Redesigning a nanobody against a PqqD family protein

The target is a PqqD family protein from Alphaproteobacteria: MIHRQGDWVAARVGDEMVMMSVSNGQYLGLNMVGACIWDMLETPKSIDAIEAQLLTQFDVSAETCRAEVAAFIEKLAAQQAIAIDQQ

The starting nanobody, numbered sequentially rather than by an antibody scheme, is: QVQLQESGGGLVQAGGSLRLSCTTSGRNSSNMPKSWFRQAPGEEREFVGAIDFLFGRIYYADSVKGRFTISRDNAKNTFYLQMNSLKTEDTAVYYCAAQDVFFSPYFAENYDYWGQGTQVTVSS

Predicted structure:
Amino acid sequence: MIHRQGDWVAARVGDEMVMMSVSNGQYLGLNMVGACIWDMLETPKSIDAIEAQLLTQFDVSAETCRAEVAAFIEKLAAQQAIAIDQQ
Amino acid sequence: QVQLQESGGGLVQAGGSLRLSCTTSGRNSSNMPKSWFRQAPGEEREFVGAIDFLFGRIYYADSVKGRFTISRDNAKNTFYLQMNSLKTEDTAVYYCAAQDVFFSPYFAENYDYWGQGTQVTVSS
Repeated sequence: MIHRQGDWVAARVGDEMVMMSVSNGQYLGLNMVGACIWDMLETPKSIDAIEAQLLTQFDVSAETCRAEVAAFIEKLAAQQAIAIDQQ
Repeated sequence: QVQLQESGGGLVQAGGSLRLSCTTSGRNSSNMPKSWFRQAPGEEREFVGAIDFLFGRIYYADSVKGRFTISRDNAKNTFYLQMNSLKTEDTAVYYCAAQDVFFSPYFAENYDYWGQGTQVTVSS
């Protein structure tokens, strides 16, 4: 399961999102689809659940979507915006 | 590892055209969003344009819109910046860059992979 962590706060700028960690003084810019993923994580989600929801909302291939979501999750974890629990 | 290599820079007269190329290599690099940034002496890197292959979106800075065009080859390992109606203020080192999907195209700090840069000089 993937869940939000840290003190990241987010604000929408148009259809994009800017996230900032107060304690770390860092920020991330997310595009519209990245912002949708962050919204999904208001509650814990598996990577499969994130992929399934993206496939219903956007016209993208499942194979490519899986690889890109995994890379995105790794980057968010490296920035301590999320944690991955073994389930 | 993703690696990027720019080519096609040079000297051109104002009003002229130039085409830059960026060749990418590395596993799974073909679907990564790609961008062009430029940097004039004493300035910060400036966003020029980007392409998001997965969602089919192309972005341009207002200063280049209508003059520059981003495209790619069918193999997705090379993408291009066609620069038309060049102005002296377009003089800069041009960089190609790649980032993970889902990040804003406009922020240089989101890009993890950068080329070495190619000089474009526009003379009056």

Every structure and outcome here comes from computation, and none has been measured.

Step 1 swaps R57→Y in the nanobody's CDR2 loop and E109→V in its CDR3 loop. R57 only grazes target D15 and M32, while E109 lies against target Y27 and hydrogen bonds to it. The design comes out far behind the start in the prediction. It has no reliable bound position, so the lost bond to Y27 is only a suspect, and both swaps are dropped.

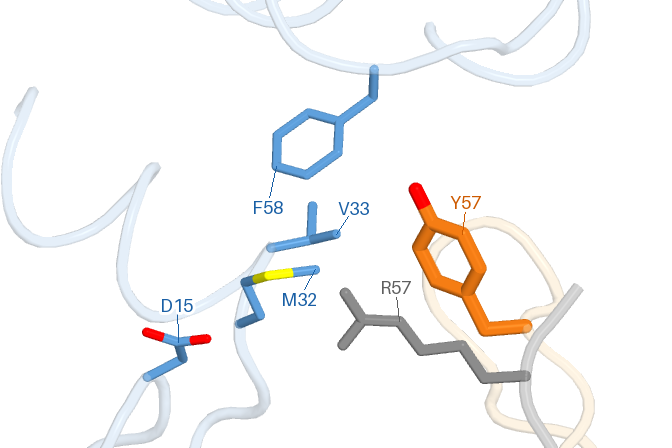
R57→Y, with the old side chain in gray, the new one in orange, and target D15, M32, V33 and F58 in blue. These views use one predicted model apiece and draw its polar contacts as dashes; the discussion ignores those that don't recur across predictions.

Step 2 makes V101→P and F107→I in CDR3, where the valine touches target E68 and the phenylalanine target G29. This pair comes out ahead in the prediction and becomes the running best. P101 still meets E68, I107 rests on target Y27, and binder F103 gains target L76, though binder F102 loses target G34 and L54. Proline restricts the backbone and may steady the loop, but either swap could be responsible.

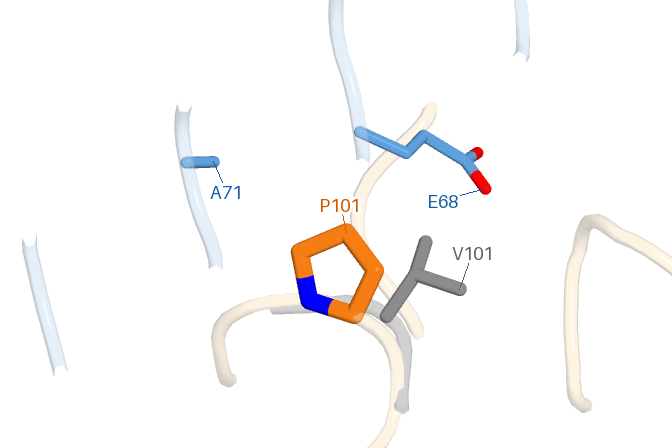
V101→P beside target E68 and A71.

Step 3 tries D100→Y and S104→H, also in CDR3. D100 brushes target A71 and K75, while S104 hydrogen bonds to target E16 and pairs backbone to backbone with target G29. The prediction puts the result about level with the running best, and neither swap is kept. Y100 settles against A71 and K75, and H104 keeps serine's bonds while adding one to the backbone of target L30. Losses elsewhere may offset this, as binder F103 leaves target L76 and binder Y106 loosens from E16.

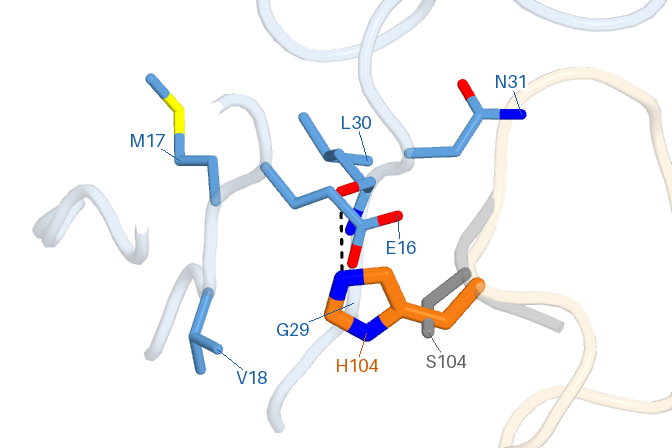
S104→H among target E16, G29, L30 and N31.

Step 4 pairs D100→H with F103→L. D100 has only its light touch on target A71 and K75, whereas F103 sits among target L28, L30, F72, K75 and L76. The design comes out ahead in the prediction, so both swaps carry forward. H100 presses on A71 and K75, and the smaller L103 retains L28, F72 and K75. A ring seems unnecessary at 103, although the gain cannot be assigned to either swap alone.

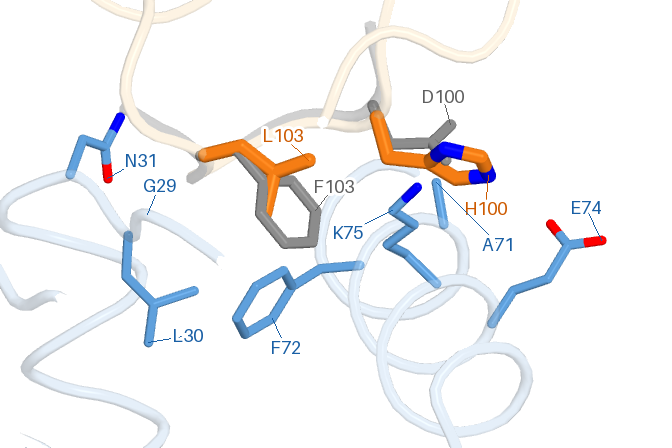
F103→L and D100→H near target L30, A71, F72 and K75.

Step 5 combines L54→V in CDR2 with S104→D. Binder L54 leans on target V60, T64 and E68, and S104 has its bonds to target E16 and G29. In the prediction this comes out behind the running best. The shorter valine no longer reaches V60, and D104 keeps the backbone pairing but places a negative charge next to E16. Repulsion between the acids is a plausible cost, as is the lost hydrophobic contact.

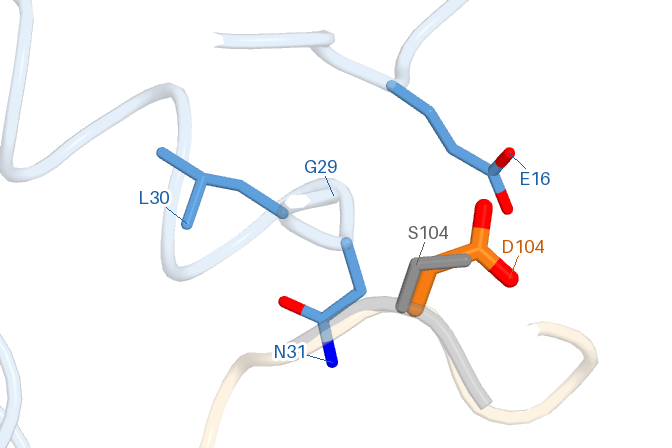
S104→D with target E16, G29, L30 and N31.

Step 6 is a single swap, Q99→A, at a CDR3 residue with no consistent hold on the target. It comes out behind in the prediction and is discarded. Alanine makes no lasting contact either, so the contacts do not explain the result. Glutamine may help support the loop's shape.

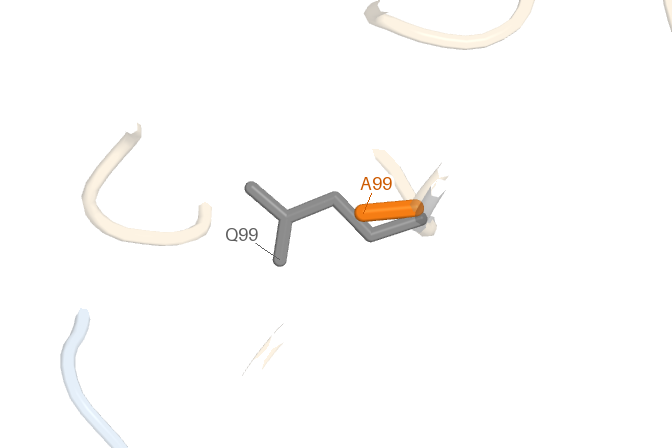
Q99→A, with no target residue near enough to draw.

Step 7 brings P33→I in CDR1 and N110→D in CDR3. Binder P33 has no regular partner on the target, while N110 touches target L28 and hydrogen bonds to the backbone of target Y27 and G29. The prediction places the pair ahead, making it the running best. I33 just reaches target N31. D110 keeps L28 and G29, gives up Y27, and bonds through its own backbone to target K75. Meanwhile binder H100 trades K75 for hydrogen bonds with target E68, and binder L54 leaves target T64 and E68. The benefit may lie in this wider resettling.

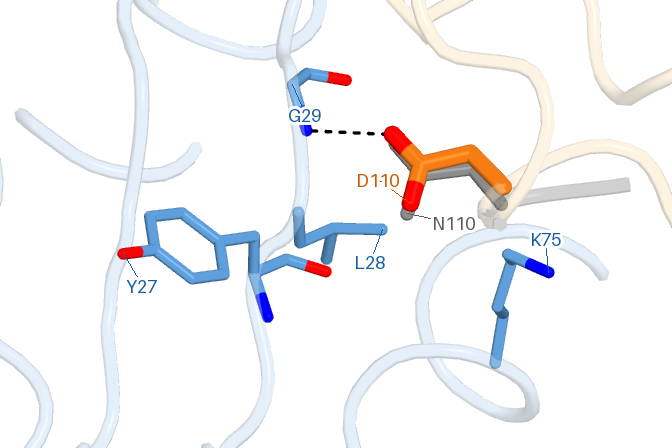
N110→D alongside target Y27, L28, G29 and K75.

Step 8 swaps F55→M in CDR2 and S104→W. F55 rests on target V33 and V60, and S104 still bonds to target E16 and G29. This design comes out far behind in the prediction. M55 now touches target N31, M32 and V33, W104 keeps serine's bonds and adds target V18 and L30, and new salt bridges appear elsewhere. However, binder H100 loses target F72 and its bond to the backbone of target E68. The bulky tryptophan may be displacing the loop, and new contacts need not mean a better fit.

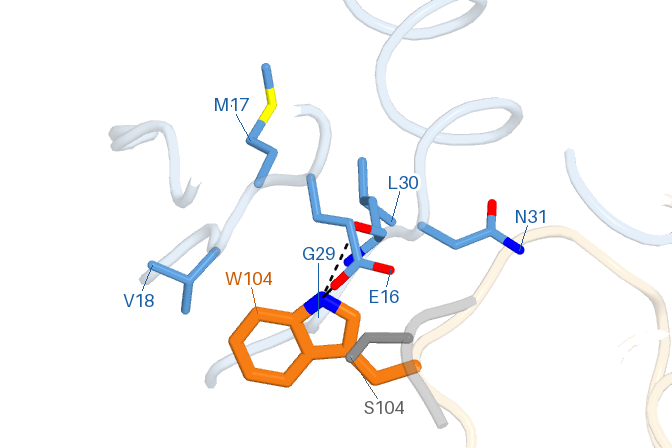
S104→W among target E16, V18, G29 and L30.

Step 9 makes F102→Y and D112→R in CDR3. F102 pairs its backbone with that of target N31 and nestles among target V33, I37, E68, V69 and F72, all on helices. D112 forms a salt bridge with target K75. The prediction leaves the pair far behind, without a trustworthy binding arrangement. A hydroxyl in a mostly oily pocket could be to blame, as could a positive charge facing lysine.

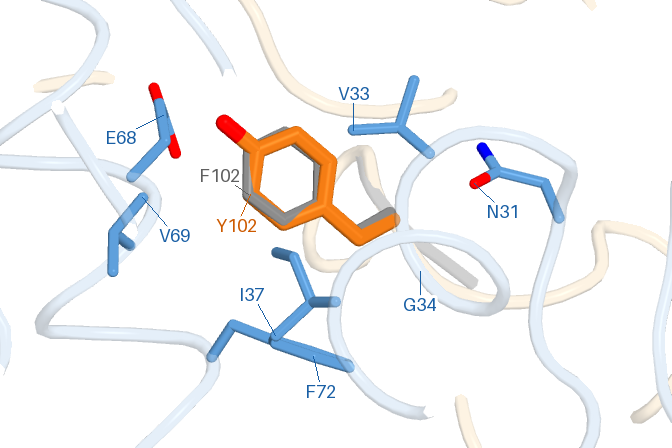
F102→Y surrounded by target V33, I37, E68, V69 and F72.

Step 10 tries S104→Y and D112→E, changing the serine bonded to target E16 and G29 and the aspartate paired with target K75. It comes out far behind the running best in the prediction. Y104 keeps the backbone pairing and touches target L30, but loses the hydrogen bond to E16. E112 loses the salt bridge despite keeping its charge, and binder H100 loosens from target E68 and A71. Side chain size may matter at both swapped positions.

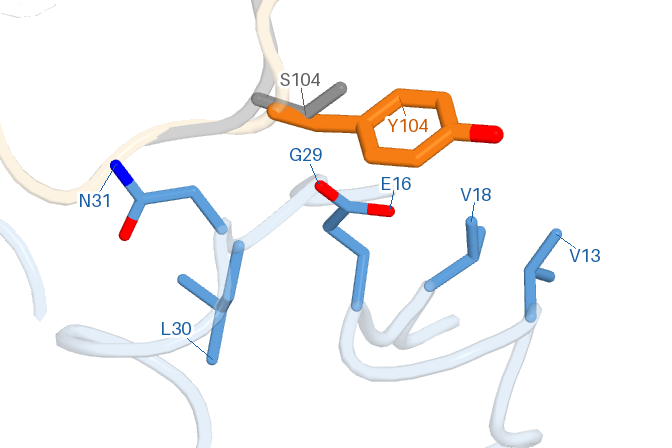
S104→Y near target E16, V18, G29 and L30.

Step 11 combines F102→R and D110→Y. F102 occupies the pocket between the target's helices, and D110 contacts target L28, G29 and K75. In the prediction the design falls far behind, and no dependable complex emerges. Burying a charge among hydrophobic side chains is usually costly, though the large tyrosine may contribute too.

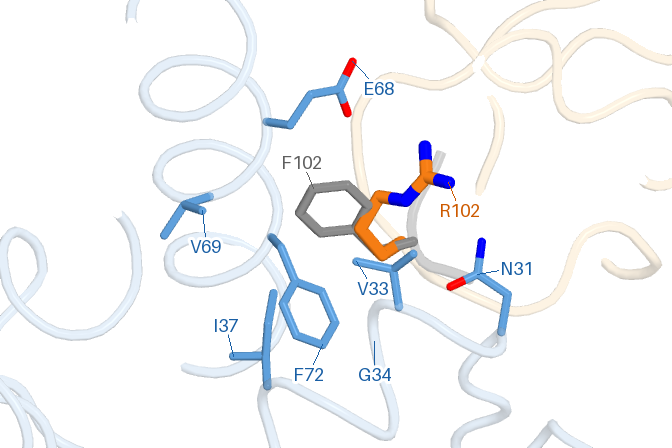
F102→R with target V33, I37, E68, V69 and F72.

Step 12 changes only D52→N, at a CDR2 residue that skims target N31. It comes out ahead in the prediction and joins the running best. N52 touches N31 just as lightly, while binder S104 gains target L30 and binder F55 loses target V60. The credit belongs to this swap, but those small shifts hardly explain it. Removing a negative charge may help against a target surface bearing several acids.

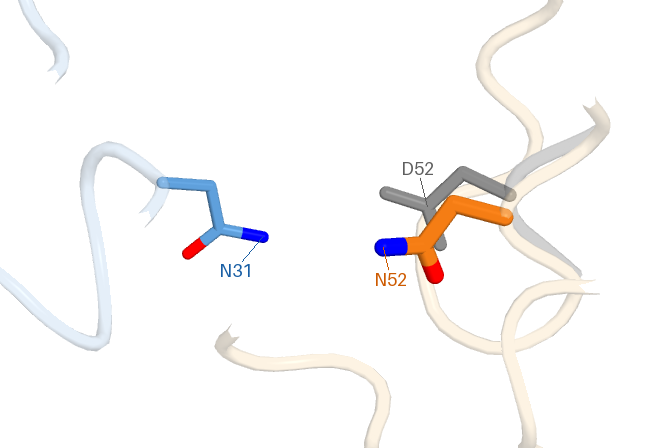
D52→N next to target N31.

Step 13 swaps L103→N and Y106→H in CDR3. L103 lies against target L28, F72 and K75 and bonds through its backbone to target N31, while Y106 grazes target E16. The prediction has this pair behind. H106 remains marginal, and N103 keeps the N31 bond but exchanges leucine's packing for hydrogen bonds to K75 and the backbone of target G29. Those bonds probably fail to repay the lost hydrophobic contact.

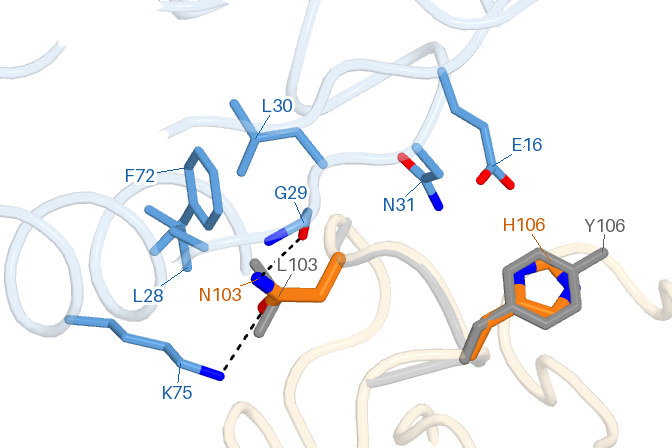
L103→N and Y106→H near target E16, L28, G29, F72 and K75.

Step 14 makes I107→V and D110→N. I107 now only brushes target L28 and G29, and D110 holds target L28, G29 and K75. The result comes out about even in the prediction, so the running best stands. V107 skims G29 and N110 reproduces aspartate's contacts, while binder F55 regains target V60 and binder L103 loses L28. The charge at 110 appears dispensable.

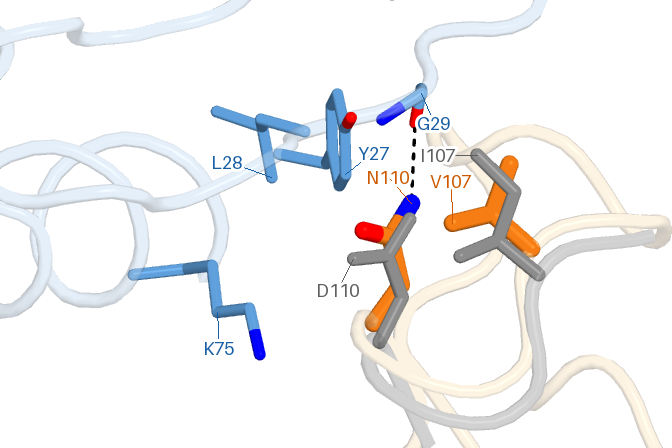
D110→N and I107→V beside target Y27, L28, G29 and K75.

Step 15 pairs the same D110→N with H100→N. H100 sits against target E68, A71 and F72, hydrogen bonding to the backbone of E68 and F72. The prediction is roughly a tie, and neither swap stays. N100 retains the bond to E68 and a contact with F72, while N110 adds a bond to the backbone of target Y27. A smaller polar residue seems workable at 100, though renewed CDR2 contacts with target V60 and T64 may be compensating.

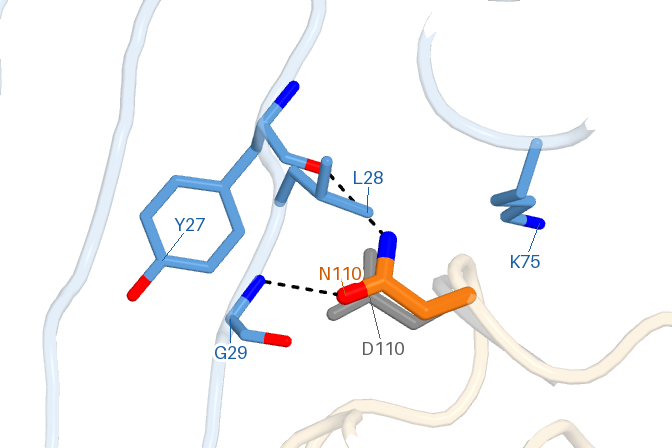
D110→N with target Y27, L28, G29 and K75.

Step 16 introduces H100→K and P101→K. H100 lies along the target helix at E68, A71 and F72, and P101 touches E68 and bonds through its backbone to target N31. The pair comes out far behind in the prediction, with no convincing placement on the target. Two long, flexible side chains may unsettle the loop, and their charges may repel each other or target K75.

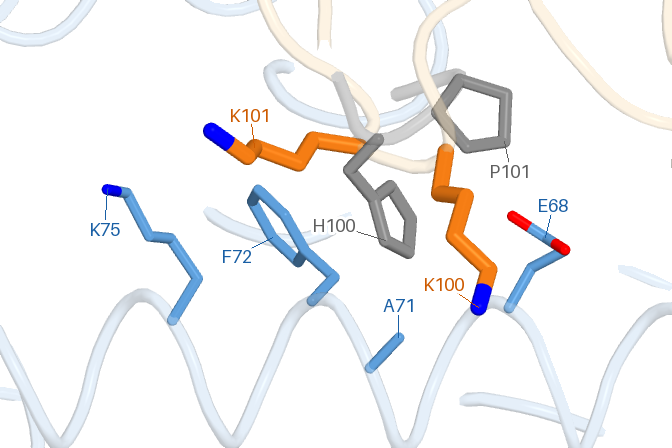
H100→K and P101→K near target E68, A71, F72 and K75.

Step 17 tries H100→R and L103→R, replacing the histidine on that same helix and the leucine against target L28, F72 and K75. The prediction puts this far behind and cannot place the nanobody with any certainty. A likely difficulty is fitting large positive groups over hydrophobic F72 and next to positive K75.

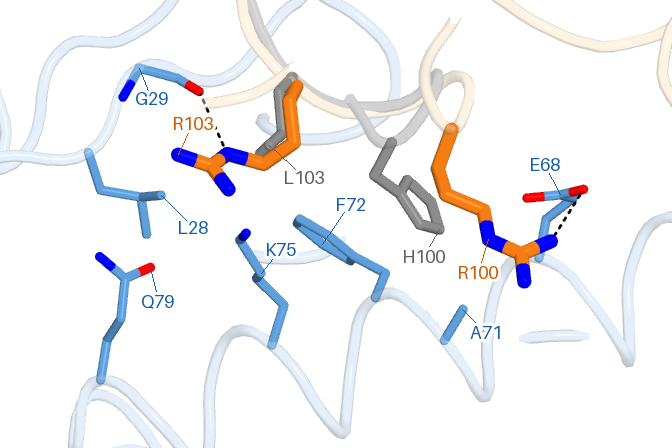
L103→R and H100→R among target L28, E68, F72 and K75.

The overall best is the design from step 12, which comes out far ahead of the start in the prediction and has a confidently modelled interface. It carries P33→I, D52→N, D100→H, V101→P, F103→L, F107→I and N110→D.

Its sequence is: QVQLQESGGGLVQAGGSLRLSCTTSGRNSSNMIKSWFRQAPGEEREFVGAINFLFGRIYYADSVKGRFTISRDNAKNTFYLQMNSLKTEDTAVYYCAAQHPFLSPYIAEDYDYWGQGTQVTVSS

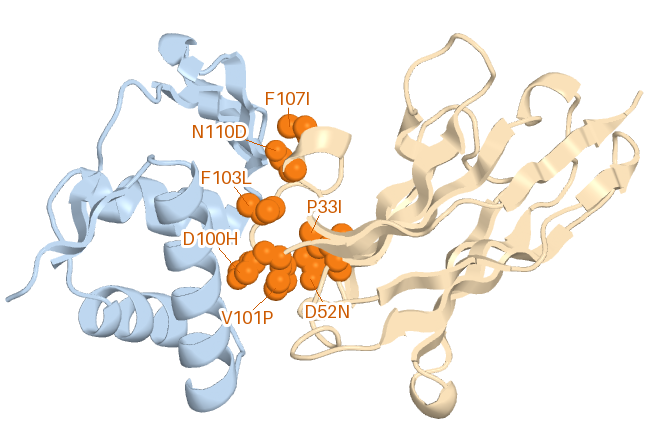
The final complex, with the target pale blue, the nanobody pale orange, and side chains that differ from the start as orange spheres.

Against this target, the predictions favor a CDR3 that both covers the helices and hydrogen bonds along the neighboring strand. On the helical side, they favor a binder with histidine or perhaps asparagine at 100, proline at 101, phenylalanine in the pocket at 102 and a hydrophobic residue such as leucine at 103. Along the strand, serine suits binder position 104, with histidine apparently tolerated, and either aspartate or asparagine serves at 110. Binder D112 supplies the salt bridge to target K75, and binder F55 covers target V33. Asparagine at binder position 52 and glutamine at 99 are favored despite little direct contact.

The designs that fall behind in the predictions suggest avoiding polar or charged groups at binder positions 102 and 103, long positive side chains at 100 and 101, an acid or a large aromatic at 104, and a longer or oppositely charged residue at 112. Each of these warnings rests on paired swaps, so the blame for any one position remains an inference.